# Fitting an antibody to a Menderavirus aminoacyl-tRNA hydrolase

How does an antibody cover a surface where oily and charged side chains sit side by side? Burying the oily ones is generally favorable, but taking water away from a charge is costly unless a polar partner replaces it. This site on the aminoacyl-tRNA hydrolase from Menderavirus poses that problem.

Target sequence: MKLYTIINSRQPGMLGGVQAGHAIAEMTFHYAQNDWVKDFFMFGQGPFVFLKGPNTHEKMQELFLQIADLIEPLEIPIHGFFEPDLNNTMTAISFIVPTPQELDVKPIHDLFAILDTFHTAR

Starting antibody Fv, VH and VL: VH: EVQLVQSGAEVKKPGESLKISCKGSGYFSPRFQDAWVRQMPGKGLEWMGMILPYYGITRYSPSFQGQVTISADKSITTAYLQWSSLKASDTAMYYCARIIHERGQFKMYWGQGTLVTVSS VL: DIVMTQTPLSSPVTLGQPASISCRSSQSFDDDYDKLFFSWLQQRPGQPPRLLIYKVSNRASGVPDRFSGSGAGTDFTLKISRVEAEDVGVYYCMQSLEGRLTFGGGTKVEIK

Predicted complex (target, then binder):
């Protein structure tokens, strides 16, 4: 399993790290009793992957809905962080997800096809 | 137990504005998807759009895009459907519905409906 | 756009006899994941709709076992093994793929 965080690309460097931290912390708080979250932390071996996302609020929300449509029916948690200091702009999206090798179903393959279009954040 | 309570019936004239409500218990979960559904007299069900009320993110059916506004107020756990200028063709029953994927189940809860009558 | 076509439009049934309602989708539900998004609703006269069947064949909580759903691909069926007076109403198939809802045109079940 991997923990992905997609960061609005207008948030470079340490600012992106703060946005990612908020998204991860809120996701794990809201979904603390979720089995995917428990499994990820119980087995403690999964990487954190940070990706550069779109640079606009609207495109981040579109991406959020696109991913949520694929994984929420599988009860896989997803959470978006809205930064109050940036007029509630969506600055990060976080989710914990099995790889296609761990869960061989179309929505997981489709998700990873989407994720492969983004670069790692630096 | 999930209960969705909608605002009461409305009688309006063409050109007037209207905002109807759907109140849930507790607080908005990030997992809630709330839909608005129209049922014209003697007709079937039509999906108008949805909101993720925790986030305020909306999605509209192409037929209703630009015709209505869907919104939510987290502080009172209430979703809204709003017209800026009603037409006689807006006469219908309007339902809110909540969709949840939980414990391997698809769950769907419906409000009691709000009858909107628009006549000269 | 996904289209859901129900037949018959009206199903008058003798009390205690079976009823069968068909739904055809323009989009195929090919695997177990797609089936998560196919449901049946019941709307009794003067009442809001309620979820009857989810995931093609699973009864929602409180739904009697005389209701059963089946199907695959583009063709789905709701059966009532023995119609009771409380079963009068309109039945809708529904798809919920990609966070959007599409309903069939409805089938009215009534006692003759």
């Amino acid at each position: 399993m991997k923990l992905y965080t997609i960061i609005n690309s207008r948030q470079p460097g340490m600012l992106g790290g703060v946005q990612a931290g908020h998204a991860i912390a809120e996701m794990t708080f809201h979904y603390a009793q979720n089995d995917w979250v428990k499994d990820f932390f119980m087995f403690g071996q999964g990487p954190f992957v940070f990706l550069k996302g779109p640079n606009t609020h609207e495109k981040m929300q579109e991406l959020f809905l696109q991913i949520a449509d694929l994984i929420e029916p599988l009860e896989i948690p997803i959470h978006g962080f809205f930064e109050p200091d940036l007029n509630n702009t969506m600055t990060a999206i976080s989710f914990i997800v099995p790889t296609p090798q761990e869960l061989d179903v179309k929505p997981i393959h489709d998700l990873f096809a989407i994720l492969d279009t983004f670069h790692t954040a630096r | 137990e999930v209960q969705l309570v909608q605002s009461g019936a409305e009688v309006k004239k063409p050109g007037e504005s209207l905002k109807i409500s759907c109140k849930g218990s507790g607080y908005f979960s990030p997992r809630f998807q709330d839909a608005w559904v129209r049922q014209m007299p003697g007709k079937g069900l039509e999906w108008m759009g949805m909101i993720l009320p925790y986030y305020g993110i909306t999605r509209y059916s192409p037929s209703f895009q630009g015709q209505v506004t869907i919104s939510a107020d987290k502080s009172i756990t209430t979703a809204y459907l709003q017209w800026s200028s009603l037409k006689a063709s807006d006469t219908a029953m309007y339902y809110c519905a909540r969709i949840i994927h939980e414990r391997g189940q698809f769950k769907m809860y419906w409000g009691q409906g709000t009858l909107v009558t628009v006549s000269s | 756009d996904i289209v859901m076509t129900q037949t018959p439009l009206s199903s008058p049934v003798t009390l205690g006899q079976p009823a069968s309602i068909s739904c055809r989708s323009s989009q195929s539900f090919d695997d177990d994941y797609d089936k998560l998004f196919f449901s049946w609703l019941q709307q009794r006269p003067g009442q809001p709709p309620r979820l009857l069947i989810y995931k093609v064949s699973n009864r929602a909580s409180g739904v009697p076992d005389r209701f059963s759903g089946s199907g695959a691909g583009t063709d789905f069926t709701l059966k009532i093994s023995r119609v009771e007076a409380e079963d009068v109403g309109v039945y809708y198939c529904m798809q919920s793929l990609e966070g959007r809802l599409t309903f069939g045109g409805g089938t009215k079940v009534e006692i003759k």

Every structure and outcome here is computed, and none comes from a binding experiment. Numbering is sequential along each chain, and antibody residues carry the label VH or VL.

A helical stretch of the target presents hydrophobic Phe64, Leu65 and Pro73 among acidic Asp69 and Glu72. Glu75 follows in a loop, then a strand bearing His79, Gly80 and Phe82, while another helix contributes His30. Each variant in this ranked series is made from the running best and compared with it.

## The contacts at target His30, Pro73 and Glu75

Problem: What happens on mutating VH tyrosine 54 to threonine in CDR-H2 and VH arginine 103 to tyrosine in CDR-H3?

Solution: Computed binding goes down sharply, and the start remains the running best. Originally, VH Tyr54 rests against target His30 and hydrogen-bonds to it, while VH Arg103 makes a backbone hydrogen bond to target Glu75. The variant cannot be placed reliably on the target. Threonine may be too short to reach the histidine, but either mutation could be responsible.

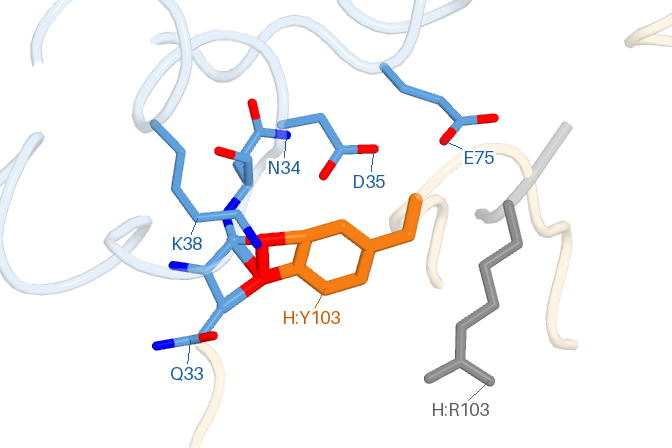
VH arginine 103 to tyrosine, with the old side chain gray, the new one orange, and target residues including Asp35, Lys38 and Glu75 blue. Dashes in these pictures mark polar contacts in a single prediction; the discussion ignores those that don't recur across predictions.

Problem: How about VH arginine 103 to aspartate, paired with VL phenylalanine 37 to histidine in CDR-L1?

Solution: This variant ranks far higher, and both mutations carry forward. VH Asp103 keeps the backbone hydrogen bond to target Glu75, and VL His37 lies against target Pro73 as the phenylalanine does. These unchanged contacts do not explain the gain, and neither mutation can be credited alone.

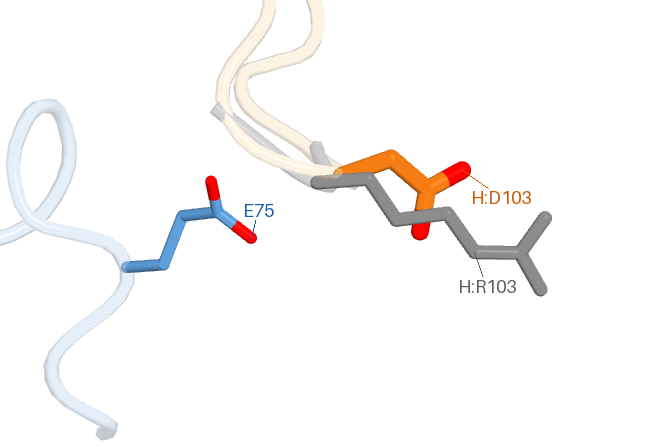
VH arginine 103 to aspartate, beside target Glu75.

## Along the helix from target Phe64 to Pro73

Problem: What does VH leucine 52 to tyrosine do in CDR-H2?

Solution: The modelled interaction gets stronger, making this the running best. Both side chains pack against target Phe64 and Leu65, and nearby VH Ile57 now also reaches target Phe82. The broader ring may fill this hydrophobic patch better and help settle the loop against it.

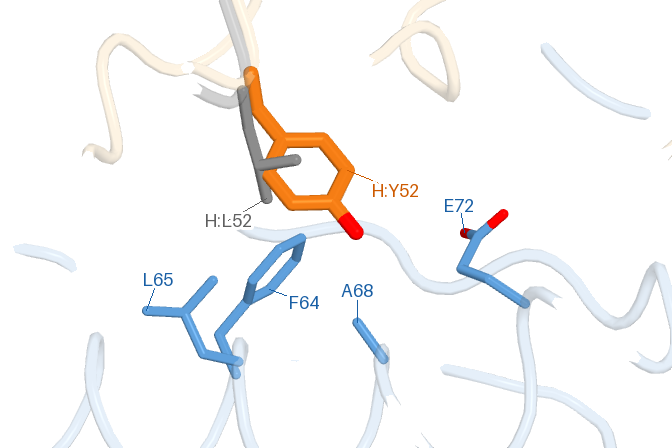
VH leucine 52 to tyrosine, with target Phe64, Leu65, Ala68 and Glu72.

Problem: In CDR-H3, what follows from VH histidine 101 to tyrosine?

Solution: The variant ranks lower and is set aside. Either ring contacts target Glu72 and Pro73, so no lost partner accounts for the drop.

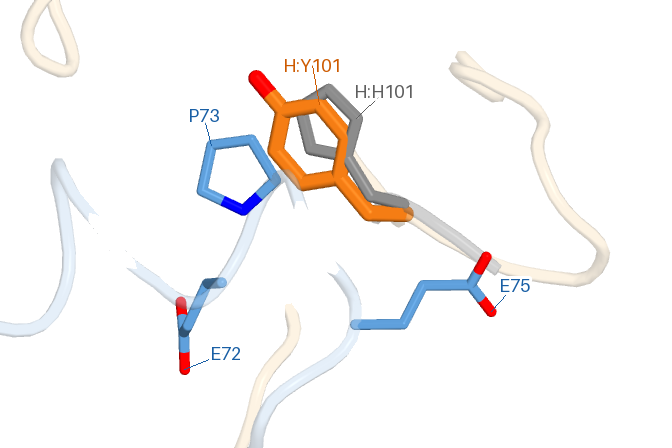
VH histidine 101 to tyrosine, with target Glu72, Pro73 and Glu75.

Problem: How does the design respond to VH arginine 59 to tyrosine in CDR-H2?

Solution: It is much less likely to bind, by the model, so the arginine stays. VH Arg59 lies against target Leu65 and forms a salt bridge with Asp69, whereas the variant has no dependable predicted placement. Arginine probably suits this spot because it offers both a hydrocarbon stem for the leucine and a positive tip for the acid. Tyrosine lacks that charge.

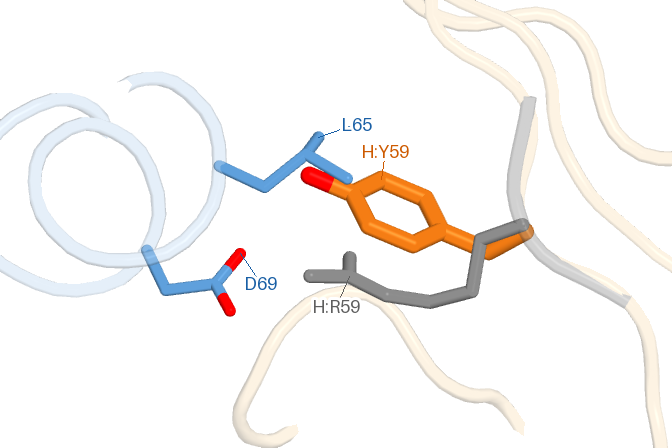
VH arginine 59 to tyrosine, overlaid on the earlier design's pose, with target Leu65 and Asp69.

## The target's strand and acidic side chains

Problem: Where do VH tyrosine 55 to serine in CDR-H2 and VH glycine 104 to asparagine in CDR-H3 leave the design?

Solution: Computed binding falls steeply, and neither is kept. VH Tyr55 spans target Phe64, His79, Gly80 and Phe82 and hydrogen-bonds to His79; serine retains only Phe64. VH Asn104 loses glycine's backbone hydrogen bond to target Glu75 and merely grazes Pro73. VH Ile57 picks up target Met90, but VH Pro30 leaves target His30, and VL Tyr33 loses its bond to the target's Leu70 backbone. Both the missing ring and the loss of glycine's flexibility could contribute.

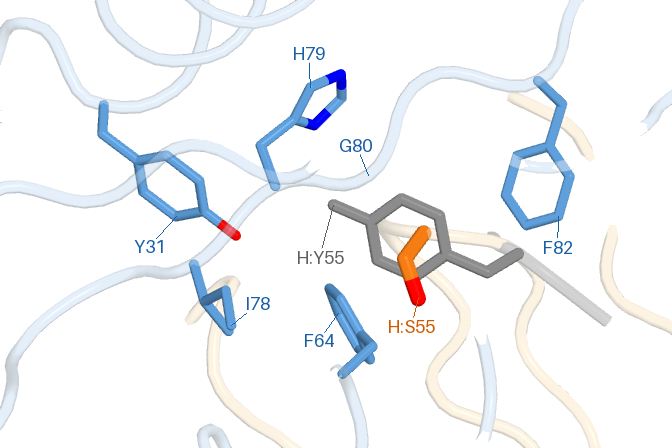
VH tyrosine 55 to serine, with target residues including Phe64, His79, Gly80 and Phe82.

Problem: What is the effect of VH glutamine 33 to arginine in CDR-H1?

Solution: Computed binding goes up, and the mutation joins the running best. The glutamine has no consistent partner, while VH Arg33 forms salt bridges with target Asp69 and Glu72. These acids sit about one helical turn apart, so a long, positive side chain can serve both, which likely explains the gain.

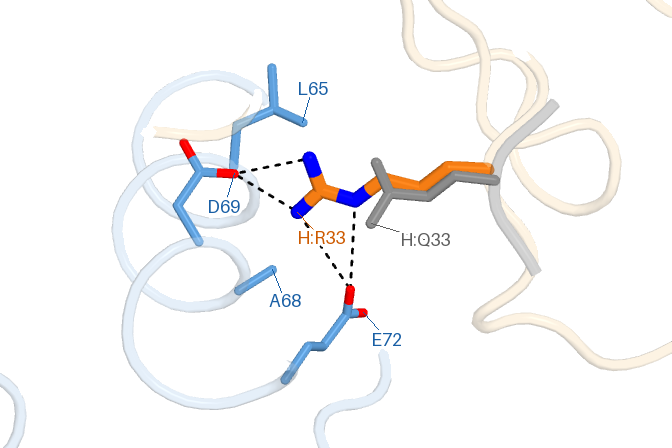
VH glutamine 33 to arginine, with target Leu65, Ala68, Asp69 and Glu72.

## Around target Pro73 and Leu74

Problem: What comes of VH glutamate 102 to glutamine in CDR-H3, together with VL tyrosine 33 to tryptophan in CDR-L1?

Solution: The variant ranks about the same, and the running best stands. VH residue 102 only brushes target Glu75 in either form. VL Tyr33 hydrogen-bonds to the target backbone at Asp69 and Leu70 and covers Pro73, Leu74 and Pro107. Tryptophan gives up those bonds but keeps the packing and extends it to Leu70, so added surface may offset the loss.

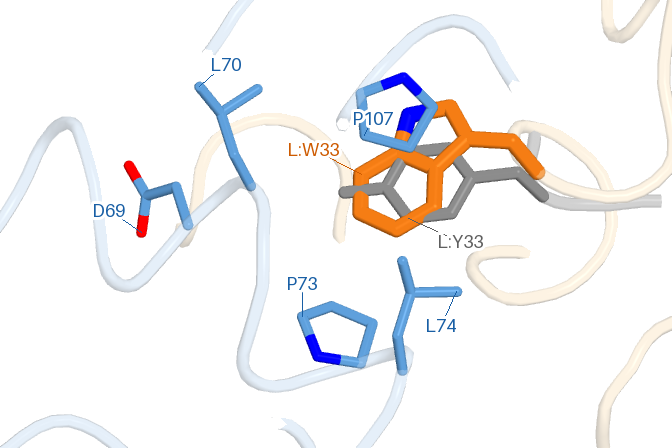
VL tyrosine 33 to tryptophan, with target Asp69, Leu70, Pro73, Leu74 and Pro107.

Problem: And if the pair is VH tyrosine 54 to isoleucine and VL tyrosine 33 to phenylalanine?

Solution: The modelled interaction gets much weaker, and both are dropped. VH Ile54 holds neither the packing nor the hydrogen bond with target His30. VL Phe33, lacking a hydroxyl, loses both backbone bonds and leaves target Pro73, though it still meets Leu74 and Pro107. VH Arg31 gains hydrogen bonds to target Tyr31 and His79, but VH Pro30 parts from target His30 and His79, and VH Tyr52 from target Leu65. This suggests a wider shift that cannot be assigned to one mutation.

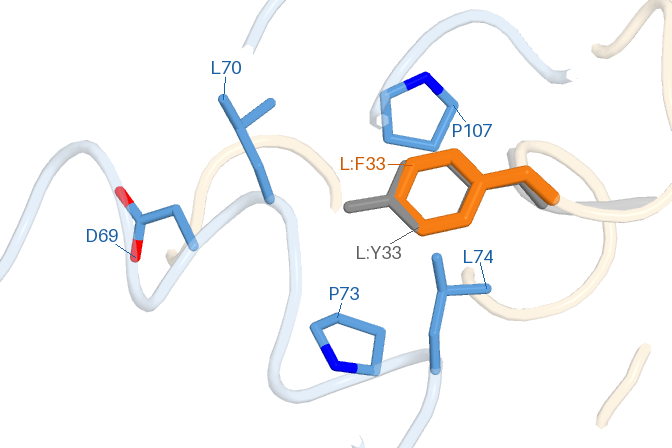
VL tyrosine 33 to phenylalanine, with target Asp69, Leu70, Pro73, Leu74 and Pro107.

Problem: With VH Arg33 now present, how does VH histidine 101 to tyrosine fare?

Solution: Computed binding hardly moves, and histidine is retained. Both rings again meet target Glu72 and Pro73. The earlier penalty may depend on the surrounding sequence or reflect variation between predictions; the contacts do not say.

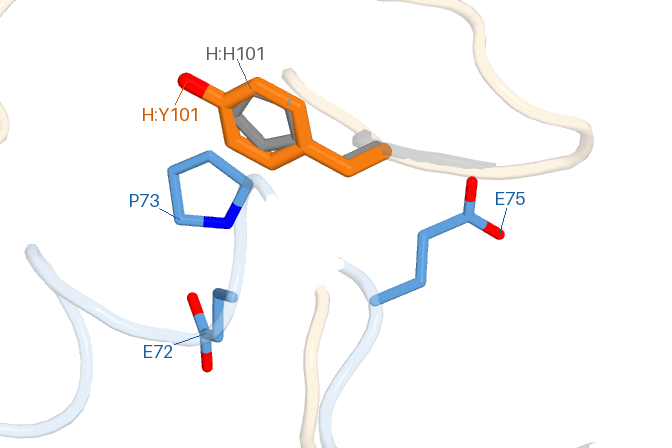
VH histidine 101 to tyrosine, near target Glu72, Pro73 and Glu75.

## CDR-H1 and the other VH and VL loops

Problem: What results from VH proline 30 to isoleucine and VH arginine 33 to tyrosine, both in CDR-H1?

Solution: The pair ranks far lower and is discarded. VH Ile30 keeps proline's contact with target His30 but not with His79, and VH Tyr33 finds no stable partner in place of the salt bridges to target Asp69 and Glu72. CDR-H2 loosens too: VH Tyr52, VH Tyr54 and VH Ile57 lose packing against target Phe64, His30 and Phe82, respectively. The missing charge is a likely cause, though proline's rigidity may also matter.

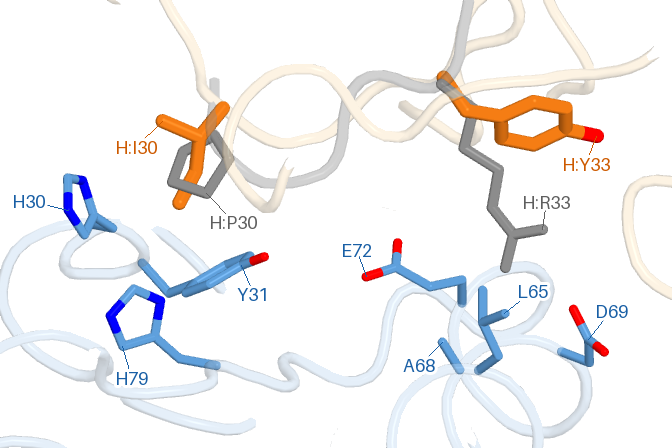
VH proline 30 to isoleucine and VH arginine 33 to tyrosine, with target residues including His30, Asp69, Glu72 and His79.

Problem: How does VH glutamine 105 to arginine in CDR-H3 compare?

Solution: The modelled interaction is essentially unchanged, so the glutamine stays. Both residues only skim target Glu75. A positive charge apparently adds little when it forms no salt bridge.

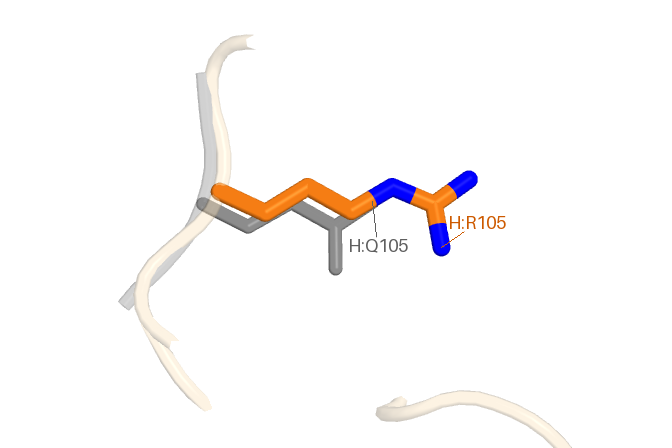
VH glutamine 105 to arginine, with no target residue near enough to be drawn.

Problem: What about VH tyrosine 55 to leucine, combined with VL glycine 99 to threonine in CDR-L3?

Solution: By the model, this variant is far less likely to bind, and it is not kept. In the running best, VH Tyr55 covers target Phe64 and the strand, hydrogen-bonding to His79 and the Gly80 backbone, while VL Gly99 scarcely reaches target Asp69. The variant yields no trustworthy arrangement of the complex. Leucine's side chain cannot make those hydrogen bonds, which makes it the likelier cause, but replacing glycine could also distort CDR-L3.

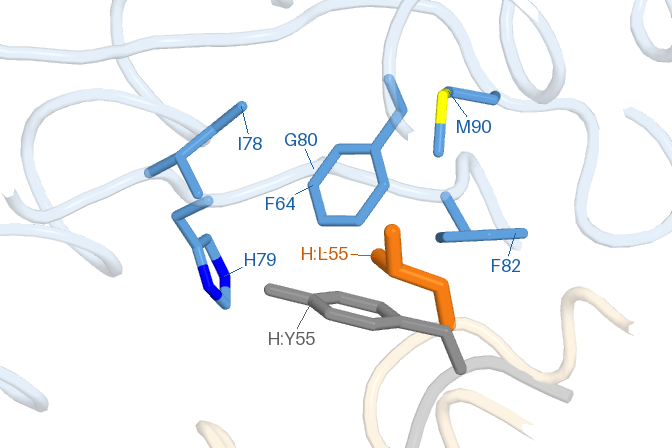
VH tyrosine 55 to leucine, overlaid on the earlier design's pose, with target residues including Phe64, His79, Gly80 and Phe82.

## CDR-H3 and CDR-L3 near target Glu75 and Asp69

Problem: What do VH glutamate 102 to glutamine and VL glutamate 98 to lysine do together?

Solution: Computed binding stays about level, and neither carries forward. Before and after, VH residue 102 makes only glancing contact with target Glu75, as VL residue 98 does with target Asp69. These charges are probably too exposed to water to matter much.

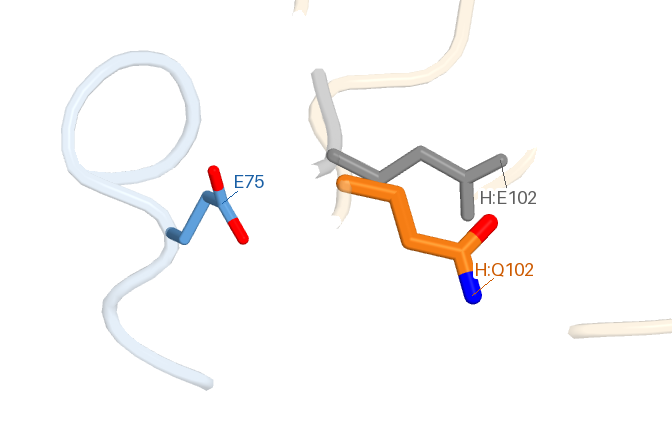
VH glutamate 102 to glutamine, with target Glu75.

Problem: How does VL glutamate 98 to aspartate fare by itself?

Solution: It ranks alongside the running best, which is retained. The shorter acid, like the longer one, hardly meets target Asp69, consistent with a tolerant position at the rim.

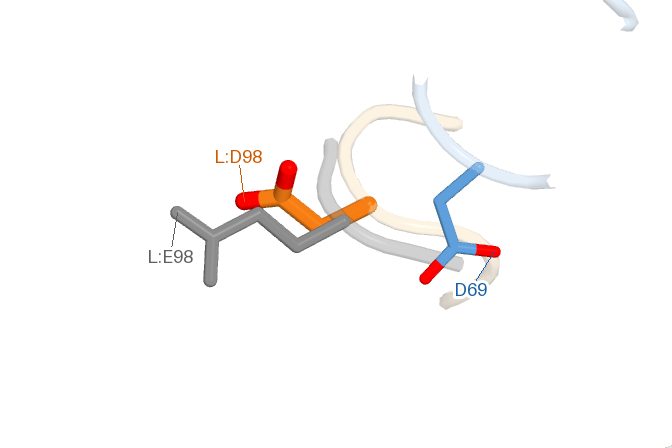
VL glutamate 98 to aspartate, with target Asp69.

## The interface as a whole

The overall best combines VH glutamine 33 to arginine, VH leucine 52 to tyrosine, VH arginine 103 to aspartate and VL phenylalanine 37 to histidine. It ranks far higher than the start, and its interface is predicted with confidence.

Its sequence: VH: EVQLVQSGAEVKKPGESLKISCKGSGYFSPRFRDAWVRQMPGKGLEWMGMIYPYYGITRYSPSFQGQVTISADKSITTAYLQWSSLKASDTAMYYCARIIHEDGQFKMYWGQGTLVTVSS VL: DIVMTQTPLSSPVTLGQPASISCRSSQSFDDDYDKLHFSWLQQRPGQPPRLLIYKVSNRASGVPDRFSGSGAGTDFTLKISRVEAEDVGVYYCMQSLEGRLTFGGGTKVEIK

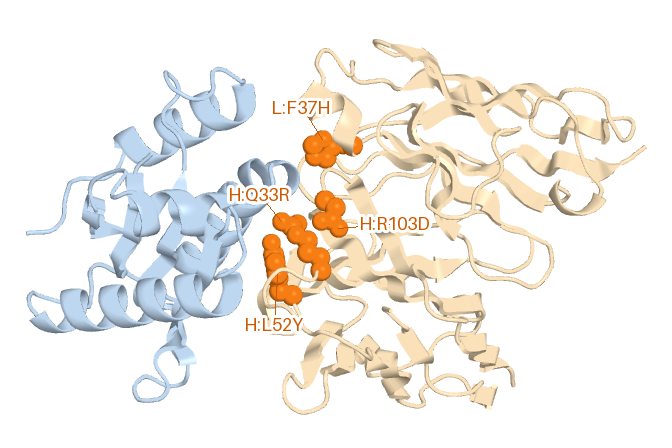
The whole final complex, with the target pale blue, the binder pale orange and the side chains that differ from the start as orange spheres.

What does this target want from a binder? The predictions favor arginines at VH 33 and VH 59, where they pair directly with the acids of the target helix. Over target Phe64 and Leu65 they favor large hydrophobic surfaces, supplied by VH Ile57 and VH Tyr52, which in the final complex also hydrogen-bonds to target Glu72.

Rings that both pack and hydrogen-bond appear to suit VH 54, against target His30, and VH 55, against the strand, although neither position is mutated alone. VL 33 accommodates tyrosine or tryptophan. VH Asp103 and VL His37 are favored as a pair, with VH Asp103 and VH Gly104 holding target Glu75 through backbone hydrogen bonds.

The predictions argue against trading either salt-bridging arginine for tyrosine, or the tyrosines at VH 54 and VH 55 for smaller, nonaromatic residues. Tyrosine at VH 101 is neutral at best, and changing charge at VH 102, VH 105 or VL 98, on the fringe of the site, offers little.